# Designing a minibinder for the PLEKHM1 PH domain

The target is the PH domain of rat Pleckstrin homology domain-containing family M member 1 (PLEKHM1).

Target sequence: DAIKESLLYLYADRTWIPYIFSLSLESLKCFRVRNNEKMLSDSHGVETIRDILPDTSLGGPAFFKIITAKAVLKLQAKNTEEAAHWRDLVRKVLA

Starting minibinder sequence: MSFAEQLEELYEELIKDGTPEDFEAFGREQARIIELANDAELLEIEAAGAKYEDRMKEAYKRAKQ

Predicted structure:
Amino acid sequence: DAIKESLLYLYADRTWIPYIFSLSLESLKCFRVRNNEKMLSDSHGVETIRDILPDTSLGGPAFFKIITAKAVLKLQAKNTEEAAHWRDLVRKVLA
Amino acid sequence: MSFAEQLEELYEELIKDGTPEDFEAFGREQARIIELANDAELLEIEAAGAKYEDRMKEAYKRAKQ
Repeated sequence: DAIKESLLYLYADRTWIPYIFSLSLESLKCFRVRNNEKMLSDSHGVETIRDILPDTSLGGPAFFKIITAKAVLKLQAKNTEEAAHWRDLVRKVLA
Repeated sequence: MSFAEQLEELYEELIKDGTPEDFEAFGREQARIIELANDAELLEIEAAGAKYEDRMKEAYKRAKQ
């Protein structure tokens, strides 16, 4: 079951694209949102997640990045509180 | 004019003749709007984005050639 699941905007091709991110003890899953349907787009095993950090390069405190073995995911939450909650939970899963 | 309508106008401009620099500026404006929007407005913004998603991908591909 998901520890946290919410919409985040992923920076790709210089624009922000909404995905539902779902964190569990095993993985971080990314679902594409189209026509109110979510379809699995990518999945990152927790063992491949290296870190989660604030990212001020594109904006303010609602921005963060998740560093994985295959990519750096640049993300924006709807507000600072949501971004902080994501950072806290991912850090706990990684601990 | 609503945030969703503002973004739709920007989407149309980018699709028509956006440069890579225009896309970067749009990304910053999009980020600003997301921070300012309330929950109802965010739903409208998400719908607008979905409407233009495929055309925006093609437009950016052309722009960076």

Every structure here is predicted, and every judgment about binding is inferred from those predictions rather than measured.

## Binder helix 2

Q: The first candidate changes E to P at position 35, in binder helix 2. How does it compare with the start?

A: It ranks worse. Neither design can be placed reliably on the target, so contacts cannot explain the result. Proline lacks the backbone NH that a helix uses for hydrogen bonding, and may distort this one.

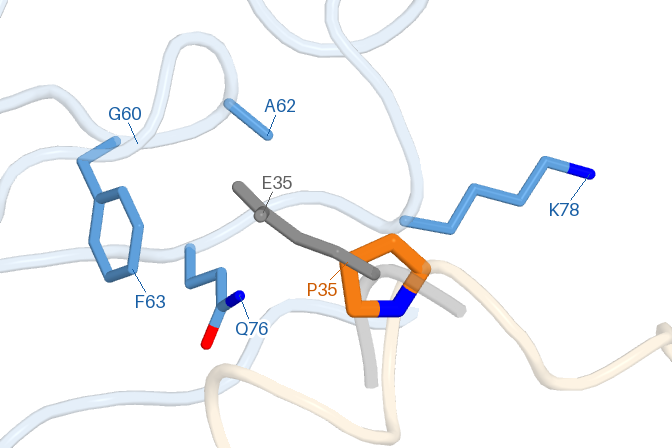
E to P at position 35, with the old side chain gray, the new one orange, and target residues including F63, Q76 and K78 blue. Here and below, any dashes link polar atoms that lie close in one sampled model; the text goes by what most predictions agree on, which may be fewer bonds.

Q: What about I to Y at position 34, next door?

A: This mutation is expected to hurt. Tyrosine is larger and more polar than isoleucine, but with the binding pose uncertain before and after, neither property can be blamed.

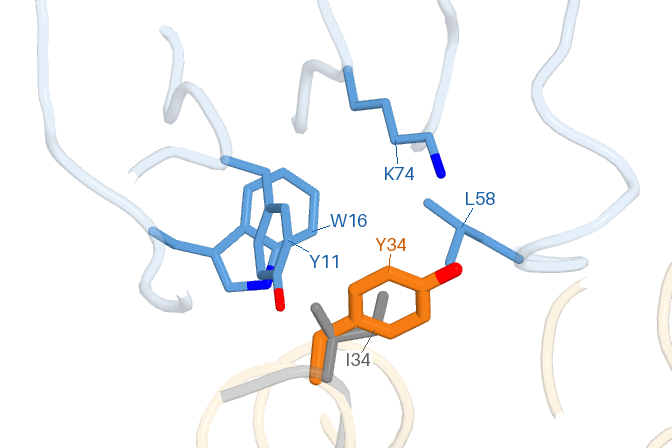
I to Y at position 34 near target Y11, W16, L58 and K74, with the old binder laid onto the new pose.

Q: How does I to L at position 34 fare?

A: It underperforms in silico, and the start remains the running best. Leucine keeps the size of isoleucine and moves its branch point. Again, there is no dependable pose from which to read a cause.

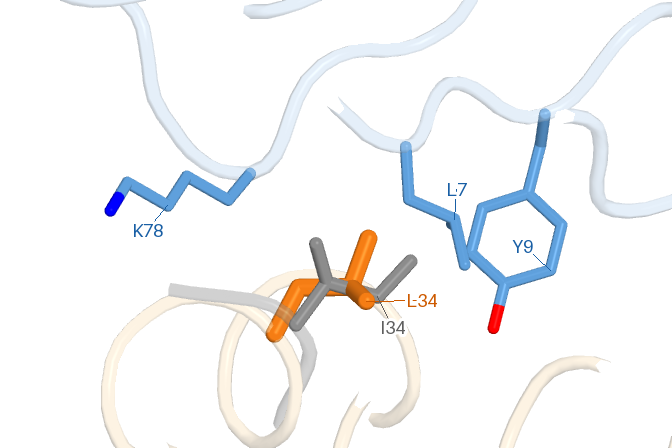
I to L at position 34 near target L7, Y9 and K78, with the old binder laid onto the new pose.

## Around target L7, Y9 and Q76

Q: What follows from E to I at position 46, in binder helix 3?

A: Predicted binding is far stronger, and this candidate becomes the running best. The binder now takes a well-defined pose, with I46 resting against L7 and P18 on the target's strands. Both are nonpolar, so the likely benefit is that a hydrocarbon side chain covers a patch where a charged glutamate would be costly to bury.

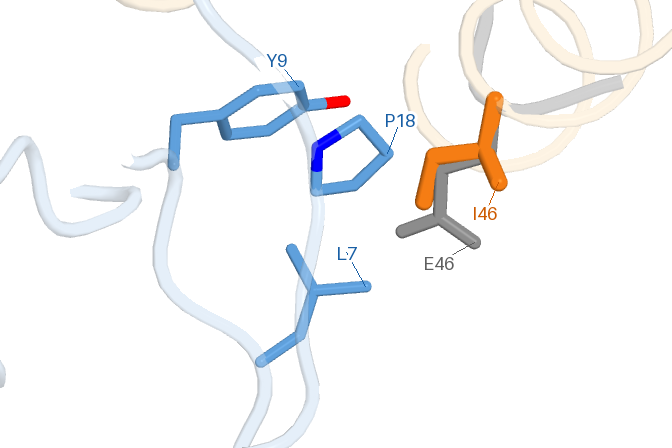
E to I at position 46, beside target L7, Y9 and P18.

Q: With I46 carried forward, what does I to M at position 34 do?

A: The candidate ranks far worse. In the running best, binder I34 nestles against target Y9 and Q76, whereas with methionine the whole pose becomes uncertain. A longer, more flexible chain may fail to reproduce that fit.

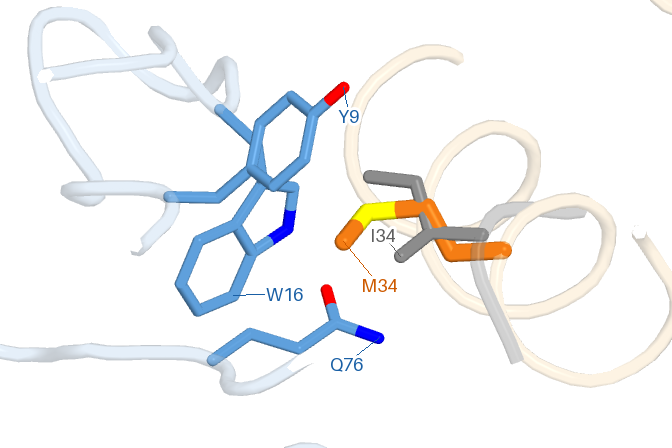
I to M at position 34 near target Y9, W16 and Q76, with the variant laid onto the earlier pose.

Q: And I to V at position 34?

A: Predicted binding is much weaker, and the binder loses its settled placement. Valine branches like isoleucine but is a carbon shorter, so it may not fill the space against target Y9 and Q76.

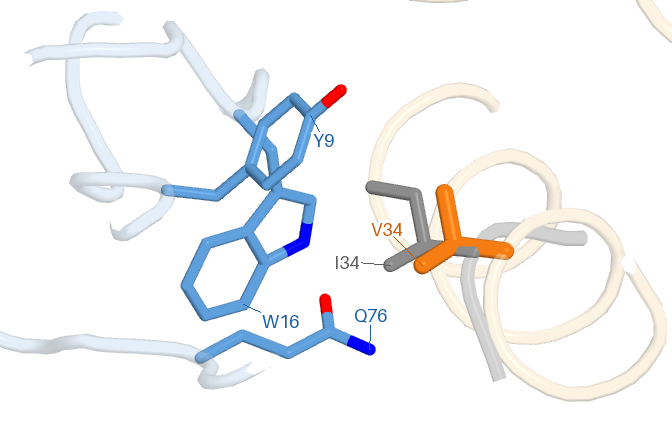
I to V at position 34 near target Y9, W16 and Q76, with the variant laid onto the earlier pose.

Q: Does E to H at position 35 change the ranking?

A: It stays about level, so E35 is kept. The glutamate only grazes target A62, F63 and Q76, and histidine similarly brushes Q76 and K78. Trading one marginal contact for another seems to matter little. Elsewhere, binder E24 loses its salt bridge to target R14, with no evident net cost.

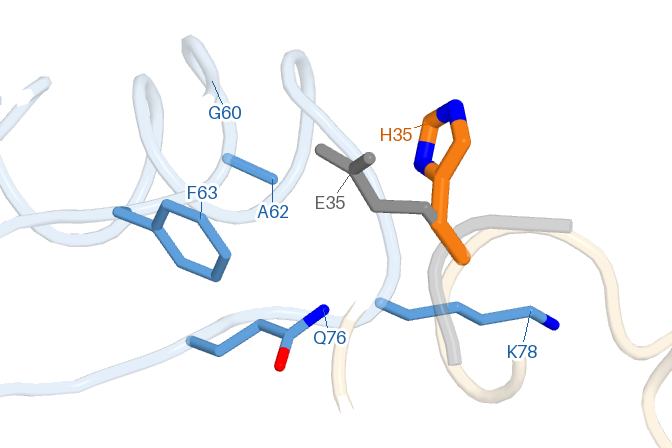
E to H at position 35, with target A62, F63, Q76 and K78.

Q: How does a candidate with D to F at position 39, early in binder helix 3, perform?

A: It underperforms badly in silico. Binder D39 forms a salt bridge with K78 in a target loop, and with phenylalanine no reliable pose remains. The aromatic ring cannot replace that charge pairing, which may help to position the binder.

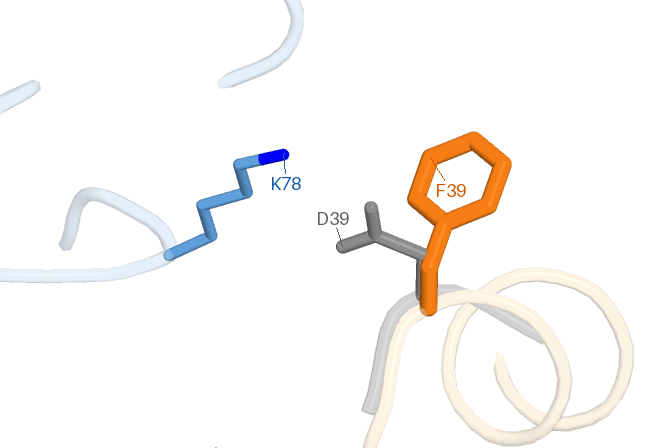
D to F at position 39 near target K78, with the variant laid onto the earlier pose.

## Target R14 and the neighboring strands

Q: What is the effect of P to L at position 20, at the start of binder helix 2?

A: It is expected to help greatly, and L20 joins I46 in the running best. The proline's backbone already hydrogen-bonds to target R14. Leucine preserves that bond and also lays its side chain against R14. Arginine has a hydrocarbon stem beneath its charged tip, so nonpolar packing plausibly accounts for the gain.

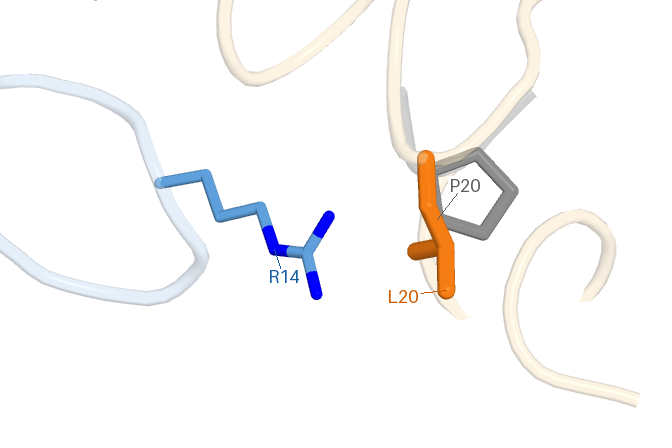
P to L at position 20, beside target R14.

Q: Back in helix 3, how does I to W at position 46 rank?

A: Far worse. Tryptophan retains the isoleucine's contacts with target L7 and P18 and reaches target I20 and V33 as well, so the contacts alone do not explain the loss. Perhaps the bulky ring strains the fit between helix and strands.

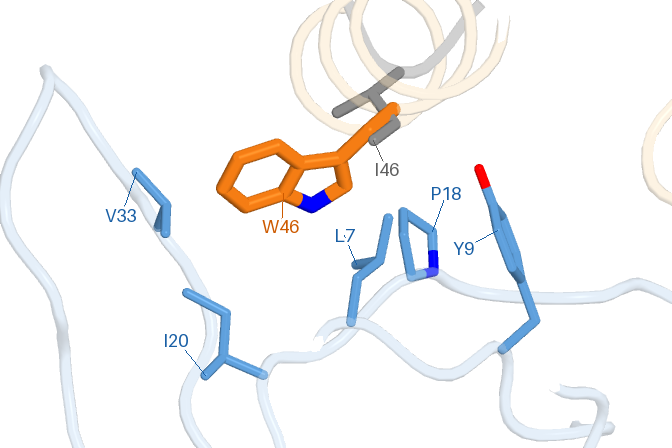
I to W at position 46, among target L7, Y9, P18, I20 and V33.

Q: Now that the binder carries L20 and I46, what comes of I to L at position 34?

A: Predicted binding is far weaker. The defined arrangement of binder I34 against target Y9 and Q76 gives way to an uncertain pose. Since the side chains are isomers, this suggests that shape matters here beyond size or hydrophobicity.

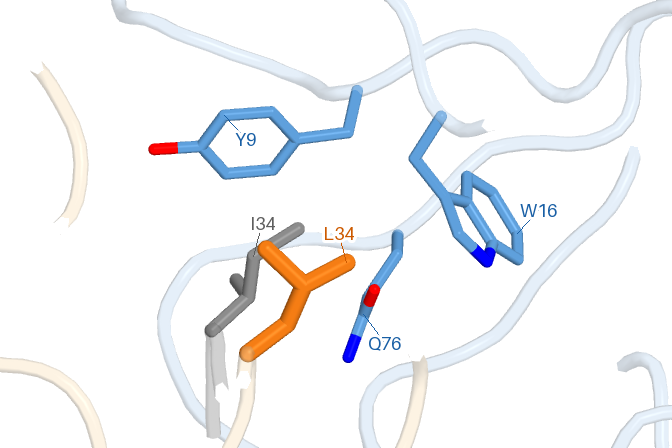
I to L at position 34, with target Y9, W16 and Q76.

Q: Where does E to D at position 24, in binder helix 2, leave the design?

A: Its rank is essentially unchanged, and E24 stays. In this running best the glutamate merely skims target R14, while aspartate sits against it and forms a salt bridge. Binder F23 also gains contact with target T15, and binder K57 no longer lies near the like charge of target R32. These changes look favorable, and leave the tie unexplained.

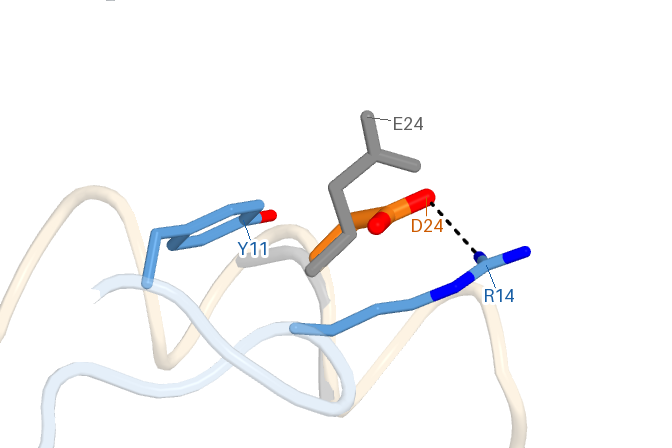
E to D at position 24, near target Y11 and R14.

## The target loop around K78

Q: What happens with D to N at position 39 of the binder?

A: The mutation is expected to hurt severely, and the pose becomes unreliable. Asparagine has nearly the shape of aspartate but lacks the charge for a salt bridge to target K78. Together with the phenylalanine result, this points to the negative charge as the important feature.

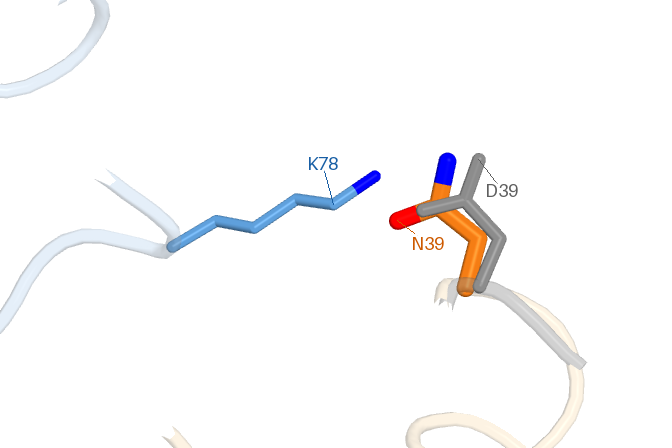
D to N at position 39 near target K78, with the variant laid onto the earlier pose.

Q: E to Q at position 35, in binder helix 2, also turns an acid into an amide. How does it do?

A: It outperforms the running best in silico and is carried forward. Where glutamate made only glancing contact with target Q76, glutamine lies against it and hydrogen-bonds to the backbone of target A77. An amide can donate a hydrogen bond, which a carboxylate cannot, and that probably suits this spot. Histidine can donate too, but may lack the reach or geometry.

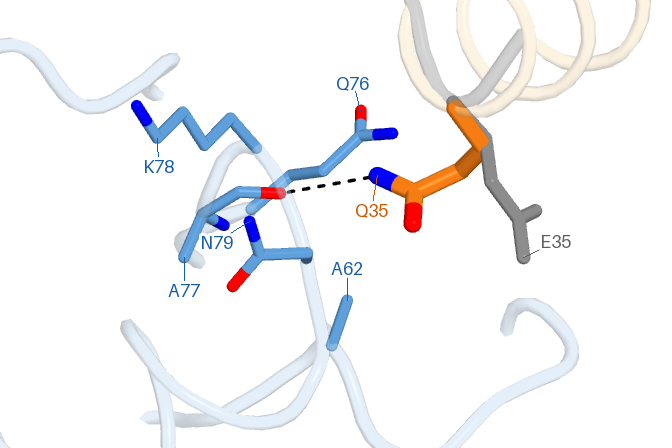
E to Q at position 35, with target Q76, A77, K78 and N79.

## Along binder helix 3

Q: What does V offer in the mutation I to V at position 46?

A: Predicted binding is about the same, so I46 remains. Valine keeps the contact with target P18 and gives up the one with L7. A compact nonpolar group over P18 appears to be enough.

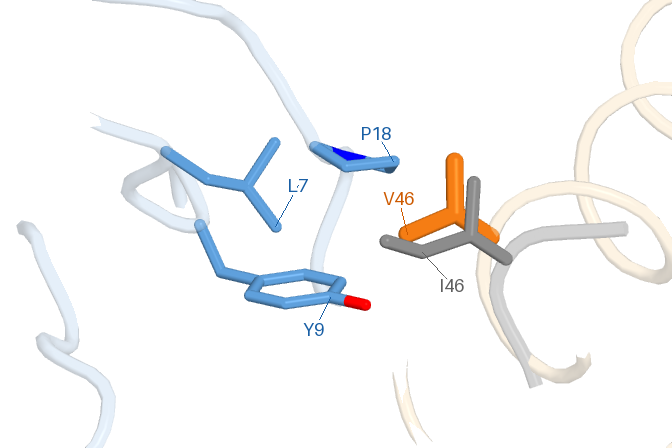
I to V at position 46, beside target L7, Y9 and P18.

Q: Farther along the helix, how does E to S at position 53 compare?

A: This candidate ranks worse. Binder E53 forms salt bridges with R32 and R34 on a target strand, while serine manages only a hydrogen bond to R32. A short, neutral side chain is probably a poorer match for this positive surface.

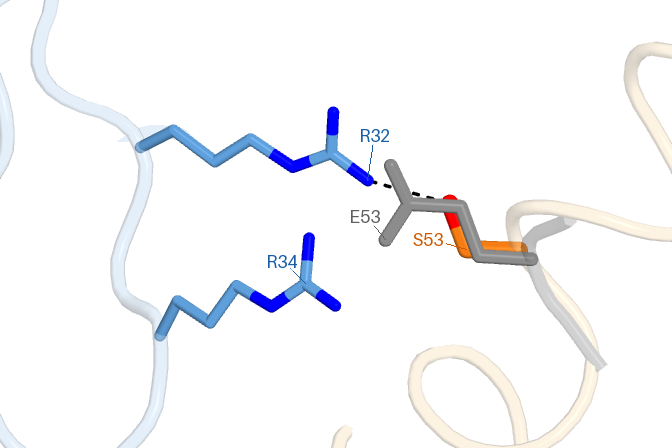
E to S at position 53, near target R32 and R34.

Q: What results from A to D at position 50, a helical turn earlier?

A: Predicted binding is stronger, making this the running best. Alanine had no consistent contact with the target. Aspartate leans on target R34 and hydrogen-bonds to the backbone of target N35. Binder E53 also gains packing against that arginine, and binder D54 gains a salt bridge to it, so the benefit may come from this whole stretch of helix engaging more closely.

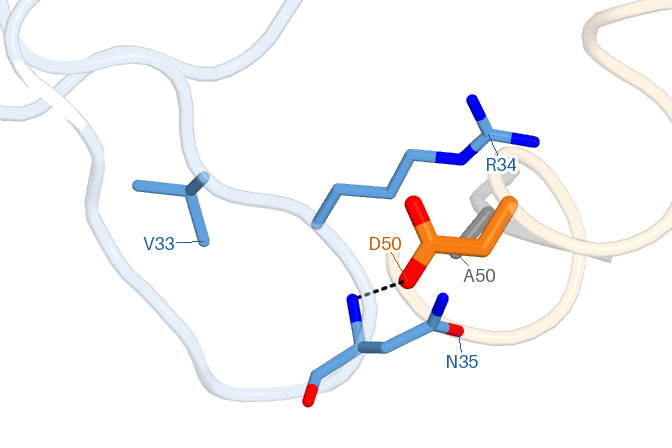
A to D at position 50, with target V33, R34 and N35.

## The whole interface

The best design overall carries P to L at position 20, E to Q at position 35, E to I at position 46 and A to D at position 50. It ranks far better than the start, and its interface is predicted with confidence.

Final sequence: MSFAEQLEELYEELIKDGTLEDFEAFGREQARIIQLANDAELLEIIAAGDKYEDRMKEAYKRAKQ

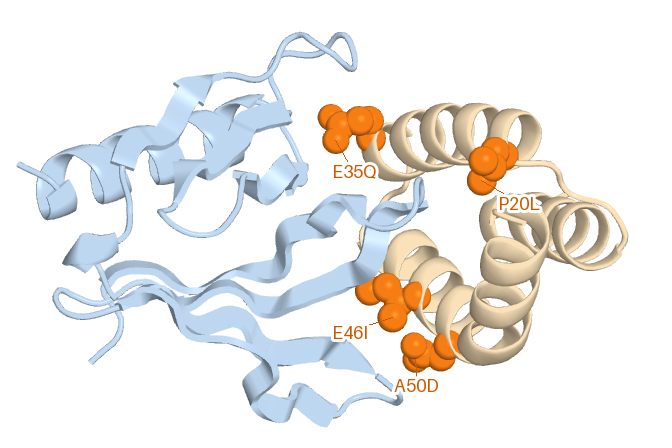
The final complex, with the target pale blue, the binder pale orange and the side chains that differ from the start as orange spheres.

On binder helix 2, the predictions favor leucine at position 20 against target R14, isoleucine at 34 against target Y9 and Q76, and glutamine at 35 to reach the backbone of target A77. Between them, binder F23, F26, G27, Q30 and A31 line the target's R14 to W16 segment, though no candidate tests those positions. Either acid serves at position 24.

On helix 3, they favor aspartate at 39 for target K78 and a compact nonpolar residue, isoleucine or valine, at 46 over target P18. Acidic side chains at 50 and 53, accompanied by the untested D54, suit the target's R32 to N35 stretch.

The changes expected to hurt are replacing binder I34, even with a close relative, removing the charge at 39 or 53, placing proline at 35, and having glutamate or tryptophan at 46. Extra contacts alone do not ensure a better rank: the predictions favor side chains whose shape and charge match the patch they face.